# An antibody Fv against COG2929, edit by edit

The starting design is an antibody Fv whose heavy chain (HC) and light chain (LC) both rest on a COG2929 protein, or possibly one domain of it, from an Anaerolineales bacterium.

Target sequence: MNEIYHYQGINFEWDAEKDYHNQKKHGVQFRSACDLFFDPFLMTDEDWFVEGERRHHVIGITKNWQIMFVAFVWRGETIRLISARIATNIERKRYERG

Starting design: VH: QVQLQESGPGLVAPSQSLSITCTVSGFSLTVFSVNWVRQPPGKGLEWLGMIWEDGTIYYNSALKSRLSISKDNSKSQVFLKMNSLHTDDTARYYCARLDESELDYWGQGTTVTVSS VL: DIVLTQSPASLSASVGETVTITCRASGNIGTNLAWYQQKQGKSPQLLVYYADNLADGVPSRFSGSGSGTQYSLKINSLQPDDFGSYYCQHMDARRITFGGGTKLEIK

This is the structural model for those sequences.
């Protein structure tokens, strides 16, 4: 069950069951994490390589001044969200220093 | 409710192979990765391998020549095969669901005894 | 490859005591560490993820802490049901690593 969300000229997508799970686990809906990708200070974290697919990890700030950690993959020019959560204290300090 | 259940042969002779089936319910194998873990009697946990939602597979490097993992998404089943068994392969074998970086649900495990 | 070293290998404590179990990583793993409880004859159960987040249904007397290379699991006010083995775990995209385990015996 893929959901598609067009936001500020970018296509985002995700599995609806994963979004529901992410909200129960982290209190974050994927839709609300999308504006992080427009943070000019978006910081990369260690990428994971799953064969055939590079999984990116980023730390950034939303319009509501929340610092978040997001995992995603590229699907062509579409961003597919895998997980999203509020950054840990360590991740926040790295972002704030960087 | 998320559940995983292992089904295996019980007793197997050395040099033979074992096959274990993990049947899952309450989640999709296209959304979550499944991992295999074993535990010899009285010992710790040993990771065997994983199958990601997209079908990518990684194995414990020490065992990779003897292991094969596969799945059938439509049947909600994950399969483990281990060849060339030794008595040291006697263990309880678990499958577990991976959520991000932790194994949040485990099967009850199935005991495999390798003995002549 | 990351190696996880748990200490102590075993310990005994009385009901009502507070205990701490440690896990040390051979390299910086940030907060990517989980803890599991395994009661005798049972499957492991997730206690803590991301170093300090309690899994659903885990009593608040359990707590995780640490970052970088040093991590702890603390159990306040031990109950009889807490005895068993405890494991730490790290993951990257290609492998899962477990600590050697800590056996907790309650007097």

Numbering runs sequentially along each chain and follows no antibody scheme. Binder residues carry HC or LC; residues without a chain label belong to the target.

CDR-H1 and CDR-H3 face a helical stretch bearing Lys18, His21, Lys25 and His26. CDR-H2 and CDR-L3 meet the strand from Trp48 to Val50 and the loop at Glu51. Other LC residues lie against Arg85, Thr88 and Ile90.

All structures and binding changes here are computed by a model that predicts and assesses each variant's interface, and none is measured. Each candidate is compared with the parent, the best design up to that point.

## Around the Glu51 loop

The first candidate is LC p.Arg94Lys, in CDR-L3, where the arginine only grazes Phe49. Predicted binding is essentially unchanged, and the parent stays. The lysine brushes Glu51, while HC Thr56 loses its contacts with Val50 and Glu51. Neither basic side chain appears to contribute much from this peripheral position.

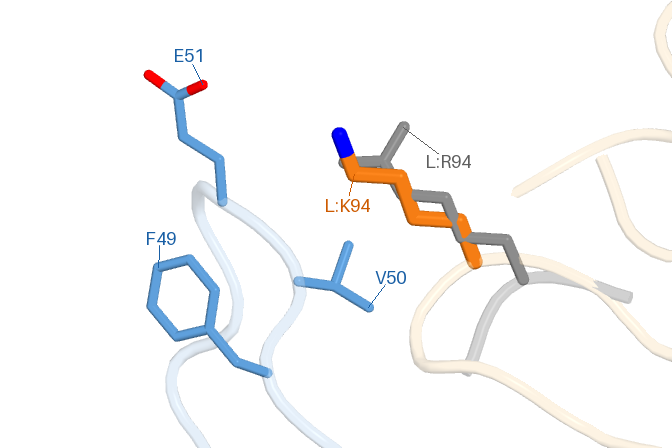
LC p.Arg94Lys near Phe49, Val50 and Glu51, with the old side chain gray, the new one orange and target residues blue. Dashes in these pictures mark polar contacts in a single prediction; the discussion ignores those that don't recur across predictions.

Next comes HC p.Tyr58Lys + p.Asp99Ser. In CDR-H2, the tyrosine hydrogen-bonds to the backbone of Phe49 and Glu51. In CDR-H3, the aspartate packs against His21 and Lys25, hydrogen-bonding to the former and forming a salt bridge with the latter. The pair is predicted to weaken binding and is dropped. The serine hydrogen-bonds to both partners but offers no charge, the lysine only skims the target's Glu53, and HC Trp52 leaves Trp48 and Val50. Either edit could be responsible.

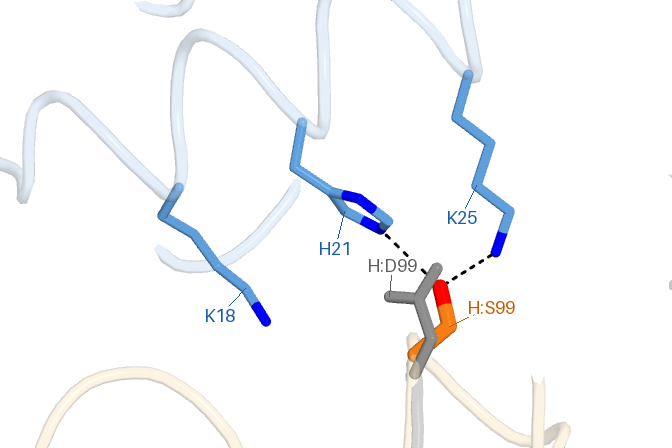
HC p.Asp99Ser beside Lys18, His21 and Lys25.

HC p.Asp54Gly changes a CDR-H2 aspartate that sits near the like charge of the target's Glu53. This candidate comes out ahead in the prediction and becomes the parent. The glycine backbone hydrogen-bonds to Glu51, and HC Trp52 trades Trp48 and Arg55 for Glu51. Relief of repulsion and glycine's flexibility probably let the loop settle, even though HC Glu53 now lies near the like-charged Glu51.

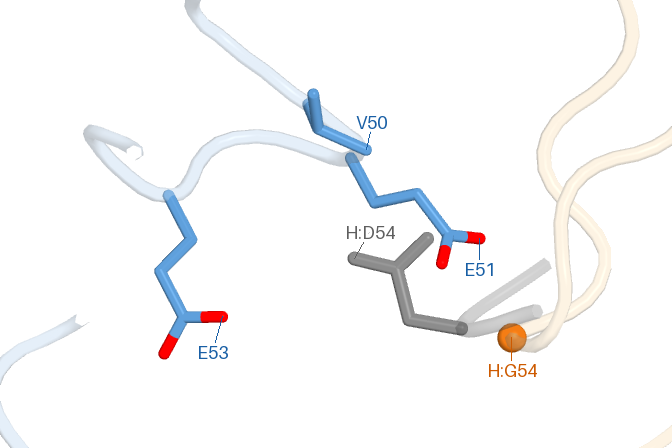
HC p.Asp54Gly with the target's Val50, Glu51 and Glu53.

## The Lys25 helix and its neighbors

HC p.Glu100Tyr + LC p.Tyr50Arg alters CDR-H3 and CDR-L2. The glutamate forms a salt bridge with Lys25, hydrogen-bonds to His26 and packs against His26 and Ser83; the tyrosine lies on Arg85. The combination is computed to be unfavorable, so the parent stands. HC Tyr100 reaches Trp48, Arg55, His57, Ala71, Ile82 and Ser83, but gives up the helix. LC Arg50 pairs with Glu91 while approaching the positive Arg85. The extra packing may not repay a lost salt bridge and a new repulsion.

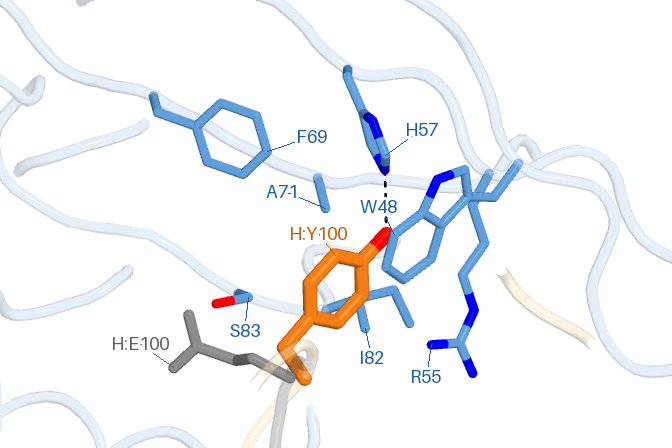
HC p.Glu100Tyr among Trp48, Arg55, His57, Phe69, Ala71, Ile82 and Ser83.

In HC p.Ser28Val + LC p.Tyr49Phe, the CDR-H1 serine has a backbone hydrogen bond to Glu17, and the framework tyrosine rests against Lys25 and His26. The prediction is about level, and neither edit is kept. The valine makes no lasting contact, while the phenylalanine retains only Lys25. Both hydroxyl groups seem dispensable.

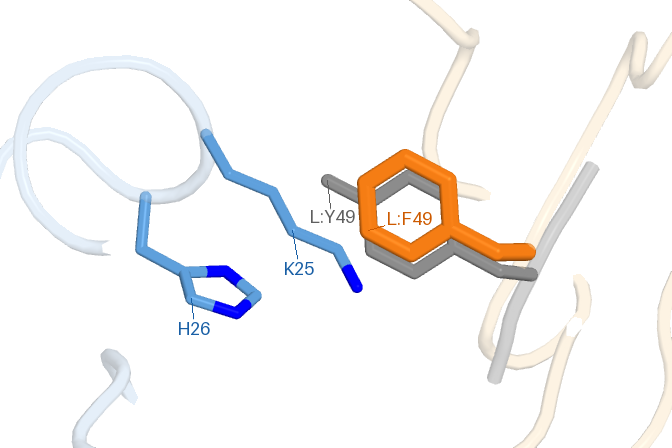
LC p.Tyr49Phe next to Lys25 and His26.

## The Trp48 strand and the light-chain loops

The following candidate, HC p.Gly55His + LC p.Ala93Met, replaces a CDR-H2 glycine whose backbone bonds to Glu51 and a CDR-L3 alanine touching Trp48. It is predicted to destabilize the complex and is set aside. Both contacts survive, but HC Thr56 loses a hydrogen bond to Glu51. Histidine may disturb the loop, though a cost from methionine cannot be excluded.

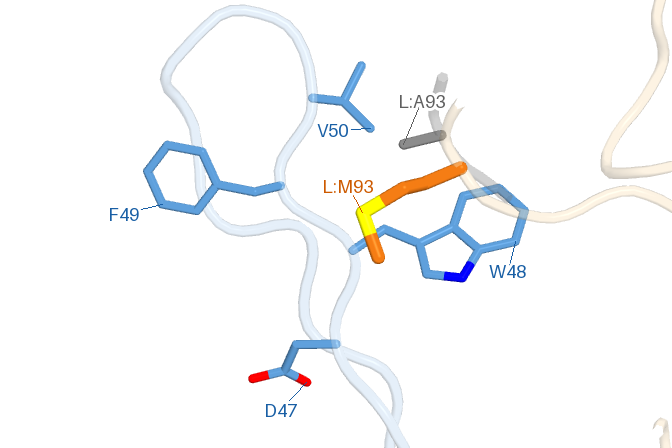
LC p.Ala93Met alongside Asp47, Trp48, Phe49 and Val50.

LC p.Asp52Glu + p.Ala93Glu changes that same alanine on Trp48, together with a CDR-L2 aspartate that hardly reaches Thr88. The pair is predicted to strengthen binding, and both edits enter the parent. One methylene longer, LC Glu52 packs against Thr88 and hydrogen-bonds to the side chain and backbone of Asn89. LC Glu93 spans Trp48 and Phe49. Added reach at either site could explain the gain.

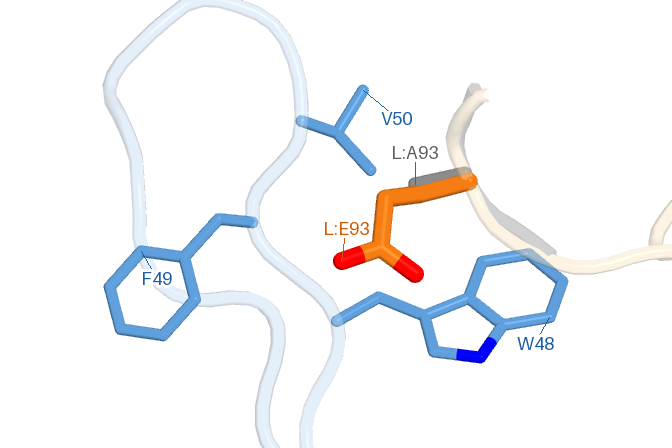
LC p.Ala93Glu with Trp48, Phe49 and Val50.

HC p.Arg97Leu + LC p.Asp92Tyr replaces two marginal contacts: a CDR-H3 arginine near His21 and a CDR-L3 aspartate near Trp48. Computed binding holds roughly steady, leaving the parent in place. The leucine has no stable partner, while the tyrosine packs against Glu46 and Trp48 and hydrogen-bonds to Glu46. Lys25 exchanges its salt bridge with HC Glu100 for one with HC Asp104. Gains and losses may cancel.

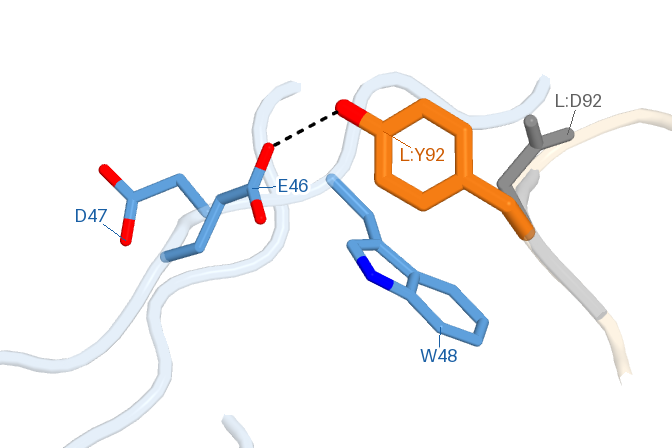
LC p.Asp92Tyr by Glu46, Asp47 and Trp48.

## CDR-H3 and the polar contacts

HC p.Glu100Tyr + p.Glu102Trp exchanges two glutamates that form salt bridges with Lys25, the first also touching His26 and Ser83. The candidate falls far behind in the prediction and is discarded. The tyrosine again lies among the residues around His57, and the tryptophan rests on His26. HC Asp99 also loses Lys25, though HC Asp104 picks it up. Dismantling the acidic cluster around this lysine is the likely cost.

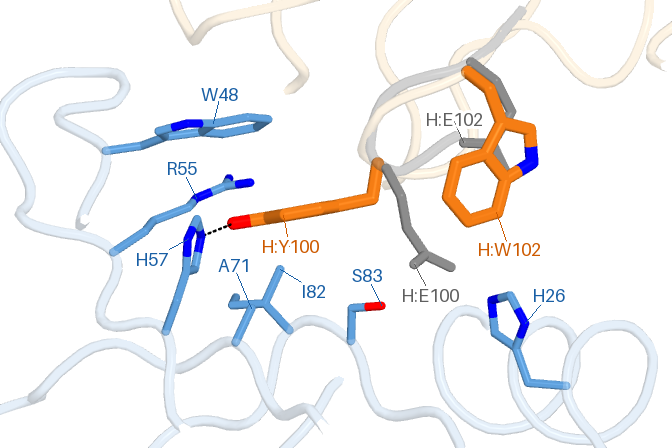
HC p.Glu100Tyr + p.Glu102Trp with His26, Trp48, Arg55, His57, Ala71, Ile82 and Ser83.

With HC p.Arg97Ser + LC p.Glu52Thr, the outgoing residues are the arginine grazing His21 and the glutamate holding Thr88 and Asn89. Binding is predicted to weaken, so the parent is retained. The serine makes no persistent contact, and the threonine scarcely meets Thr88. Lys25 switches partners as it did with HC Leu97, where there was no net penalty, which makes the lost Asn89 bonds the likelier cause.

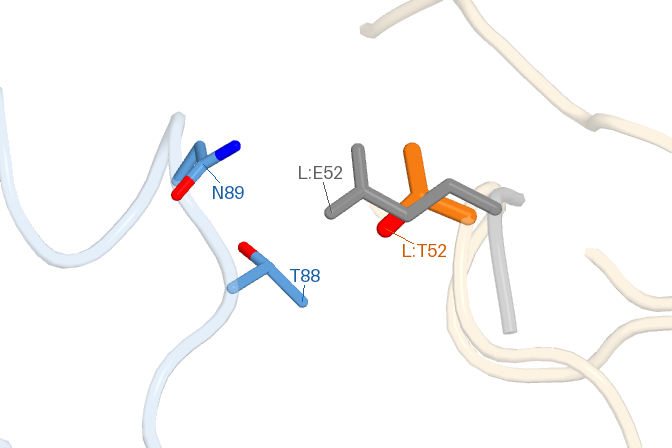
LC p.Glu52Thr near Thr88 and Asn89.

HC p.Thr56Asp + LC p.Met91Arg changes a CDR-H2 threonine that packs against Glu51 and bonds to it through both backbone and side chain, plus a CDR-L3 methionine on Trp48. This is computed to be highly unfavorable and is not kept. The aspartate bonds to the Glu51 backbone but brings like charges together, and HC Gly55 loses its hydrogen bond. The arginine still touches Trp48, where its charge may suit the ring less well than methionine does. Both could contribute.

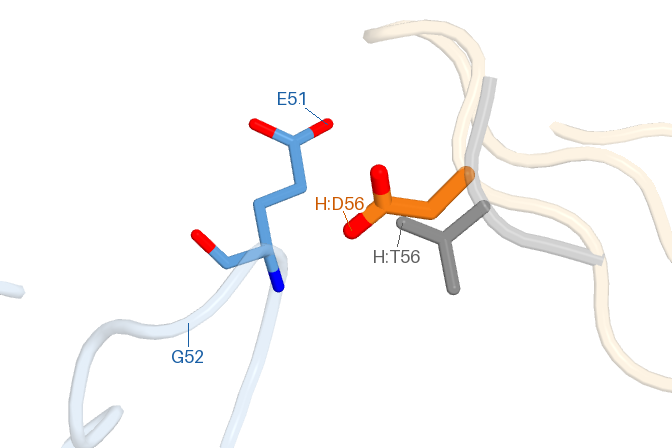
HC p.Thr56Asp next to Glu51 and Gly52.

HC p.Glu100Arg + LC p.Tyr50Phe returns to the glutamate engaging Lys25, His26 and Ser83, and the tyrosine on Arg85. The edits are predicted to destabilize the complex severely, and the parent remains. The phenylalanine keeps its contact, but the arginine retains only Ser83. Charge reversal in this basic neighborhood is the more plausible culprit, although it is not tested alone.

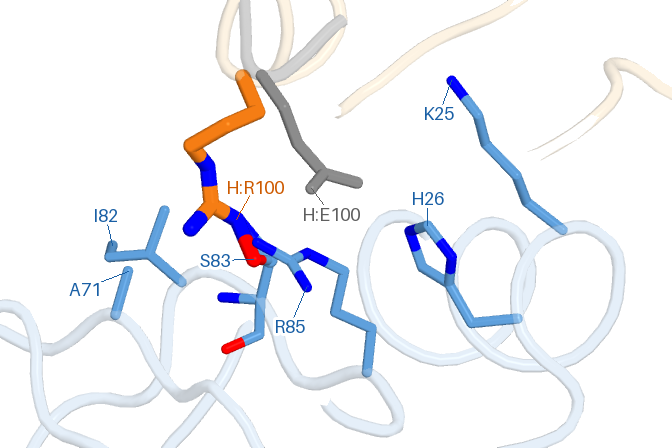
HC p.Glu100Arg amid Lys25, His26, Ala71, Ile82, Ser83 and Arg85.

## CDR-L3, CDR-H1 and the two CDR2 loops

LC p.Glu93Ser shortens the side chain lying across Trp48 and Phe49. It is computed to be about neutral and is not adopted. The serine still touches Trp48 and hydrogen-bonds to the Phe49 backbone, so the negative charge appears unnecessary here.

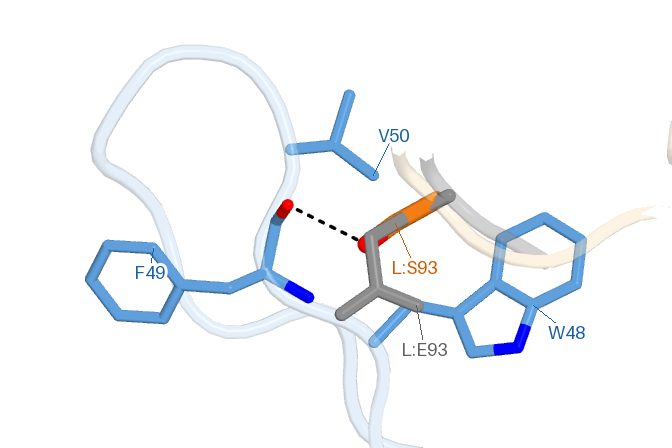
LC p.Glu93Ser beside Trp48, Phe49 and Val50.

HC p.Val31Leu + LC p.Glu93Ser repeats that edit while changing a CDR-H1 valine that packs against Asp15, Glu17 and Lys18, with a backbone bond to Lys18. The pair is predicted to stabilize the complex and forms the new parent. The serine behaves as before, and the leucine keeps all the valine's contacts, while HC Ser28 loses its bond to Glu17. Since the serine alone was neutral, leucine probably supplies the gain. It may fit more snugly, but the contacts do not show why.

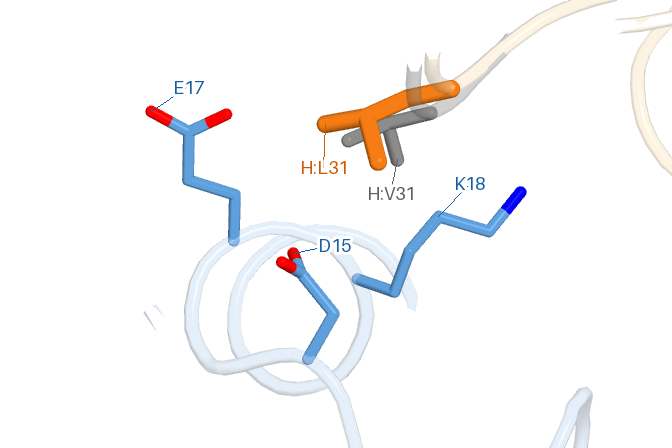
HC p.Val31Leu against Asp15, Glu17 and Lys18.

HC p.Phe32Leu + p.Gly54Asn replaces the CDR-H1 ring on His21 and the glycine bonded to Glu51. Predicted binding weakens sharply, and both edits are dropped. The leucine only brushes Lys18, the asparagine only brushes Val50 and Glu51, and HC Gly55 and HC Thr56 lose their backbone bonds to Glu51. As with the original aspartate, a side chain at HC position 54 may hinder the loop's approach; losing the ring could add to the damage.

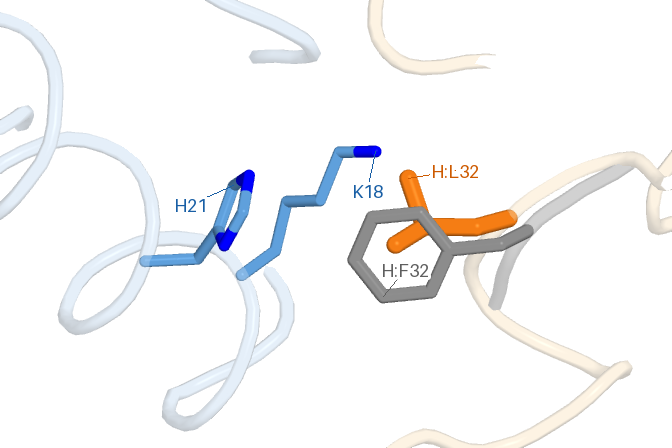
HC p.Phe32Leu near Lys18 and His21.

HC p.Thr56Arg + LC p.Ser93Arg changes the threonine hydrogen-bonded to Glu51 and the serine touching Trp48 and the Phe49 backbone. This candidate comes out far behind in the prediction and is not carried forward. Both arginines pack against their predecessors' partners, but the hydrogen bonds vanish, and no salt bridge forms with Glu51. Opposite charge apparently cannot replace a short, well-placed hydroxyl, although either arginine may be costly.

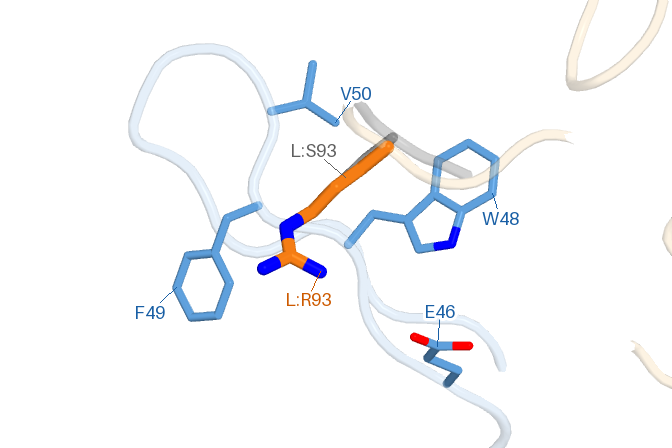
LC p.Ser93Arg with Glu46, Trp48, Phe49 and Val50.

HC p.Thr56Ser + LC p.Asn53Phe alters the same Glu51-bound threonine and a CDR-L2 asparagine with no consistent target contact. The pair is computed to be favorable and becomes the parent. The serine preserves the threonine's interactions, and the phenylalanine packs against Arg85 and Thr88, while LC Ser93 loses its bond to Phe49. An aromatic face suits arginine's flat, charged group and may explain the gain, but neither edit is isolated.

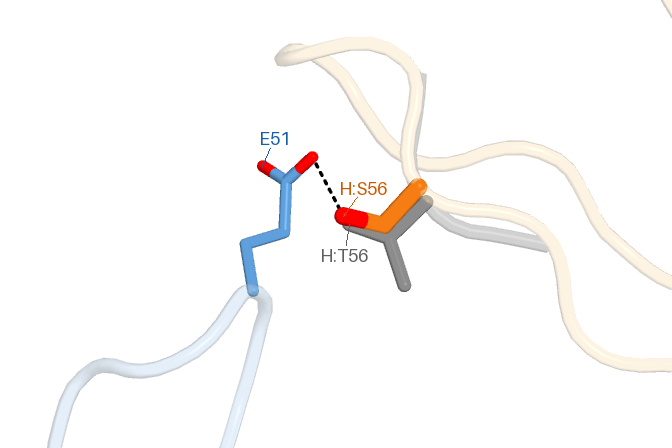
HC p.Thr56Ser at Glu51.

## What the target wants from a binder

That last candidate is the best overall, far ahead of the start in predicted binding and with a confidently modelled interface. It carries HC p.Val31Leu + p.Asp54Gly + p.Thr56Ser and LC p.Asp52Glu + p.Asn53Phe + p.Ala93Ser.

Final design: VH: QVQLQESGPGLVAPSQSLSITCTVSGFSLTLFSVNWVRQPPGKGLEWLGMIWEGGSIYYNSALKSRLSISKDNSKSQVFLKMNSLHTDDTARYYCARLDESELDYWGQGTTVTVSS VL: DIVLTQSPASLSASVGETVTITCRASGNIGTNLAWYQQKQGKSPQLLVYYAEFLADGVPSRFSGSGSGTQYSLKINSLQPDDFGSYYCQHMDSRRITFGGGTKLEIK

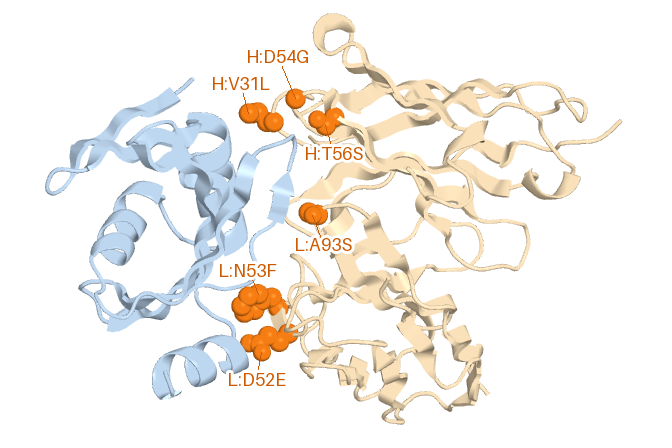
The final complex, with the target pale blue, the binder pale orange and side chains that differ from the start as orange spheres.

Along the helical face, the predictions favor acids at HC positions 99, 100 and 102 around Lys25, leucine at HC 31 against Asp15, Glu17 and Lys18, and keeping HC Phe32 on His21. At Glu51 they favor a compact hydrogen-bonding loop, with glycines at HC 54 and 55 and serine or threonine at HC 56.

On the light chain, they favor aromatic rings at LC 50 and 53 against Arg85, a glutamate at LC 52 long enough to reach Asn89, and keeping LC Met91 on Trp48. LC 93 accepts serine or glutamate.

The edits to avoid, judging mostly from paired changes, replace the acids facing Lys25, add bulk or charge to the loop on Glu51, or put arginine against Trp48 or Arg85. Extra packing is not predicted to help when it comes at the expense of these polar interactions.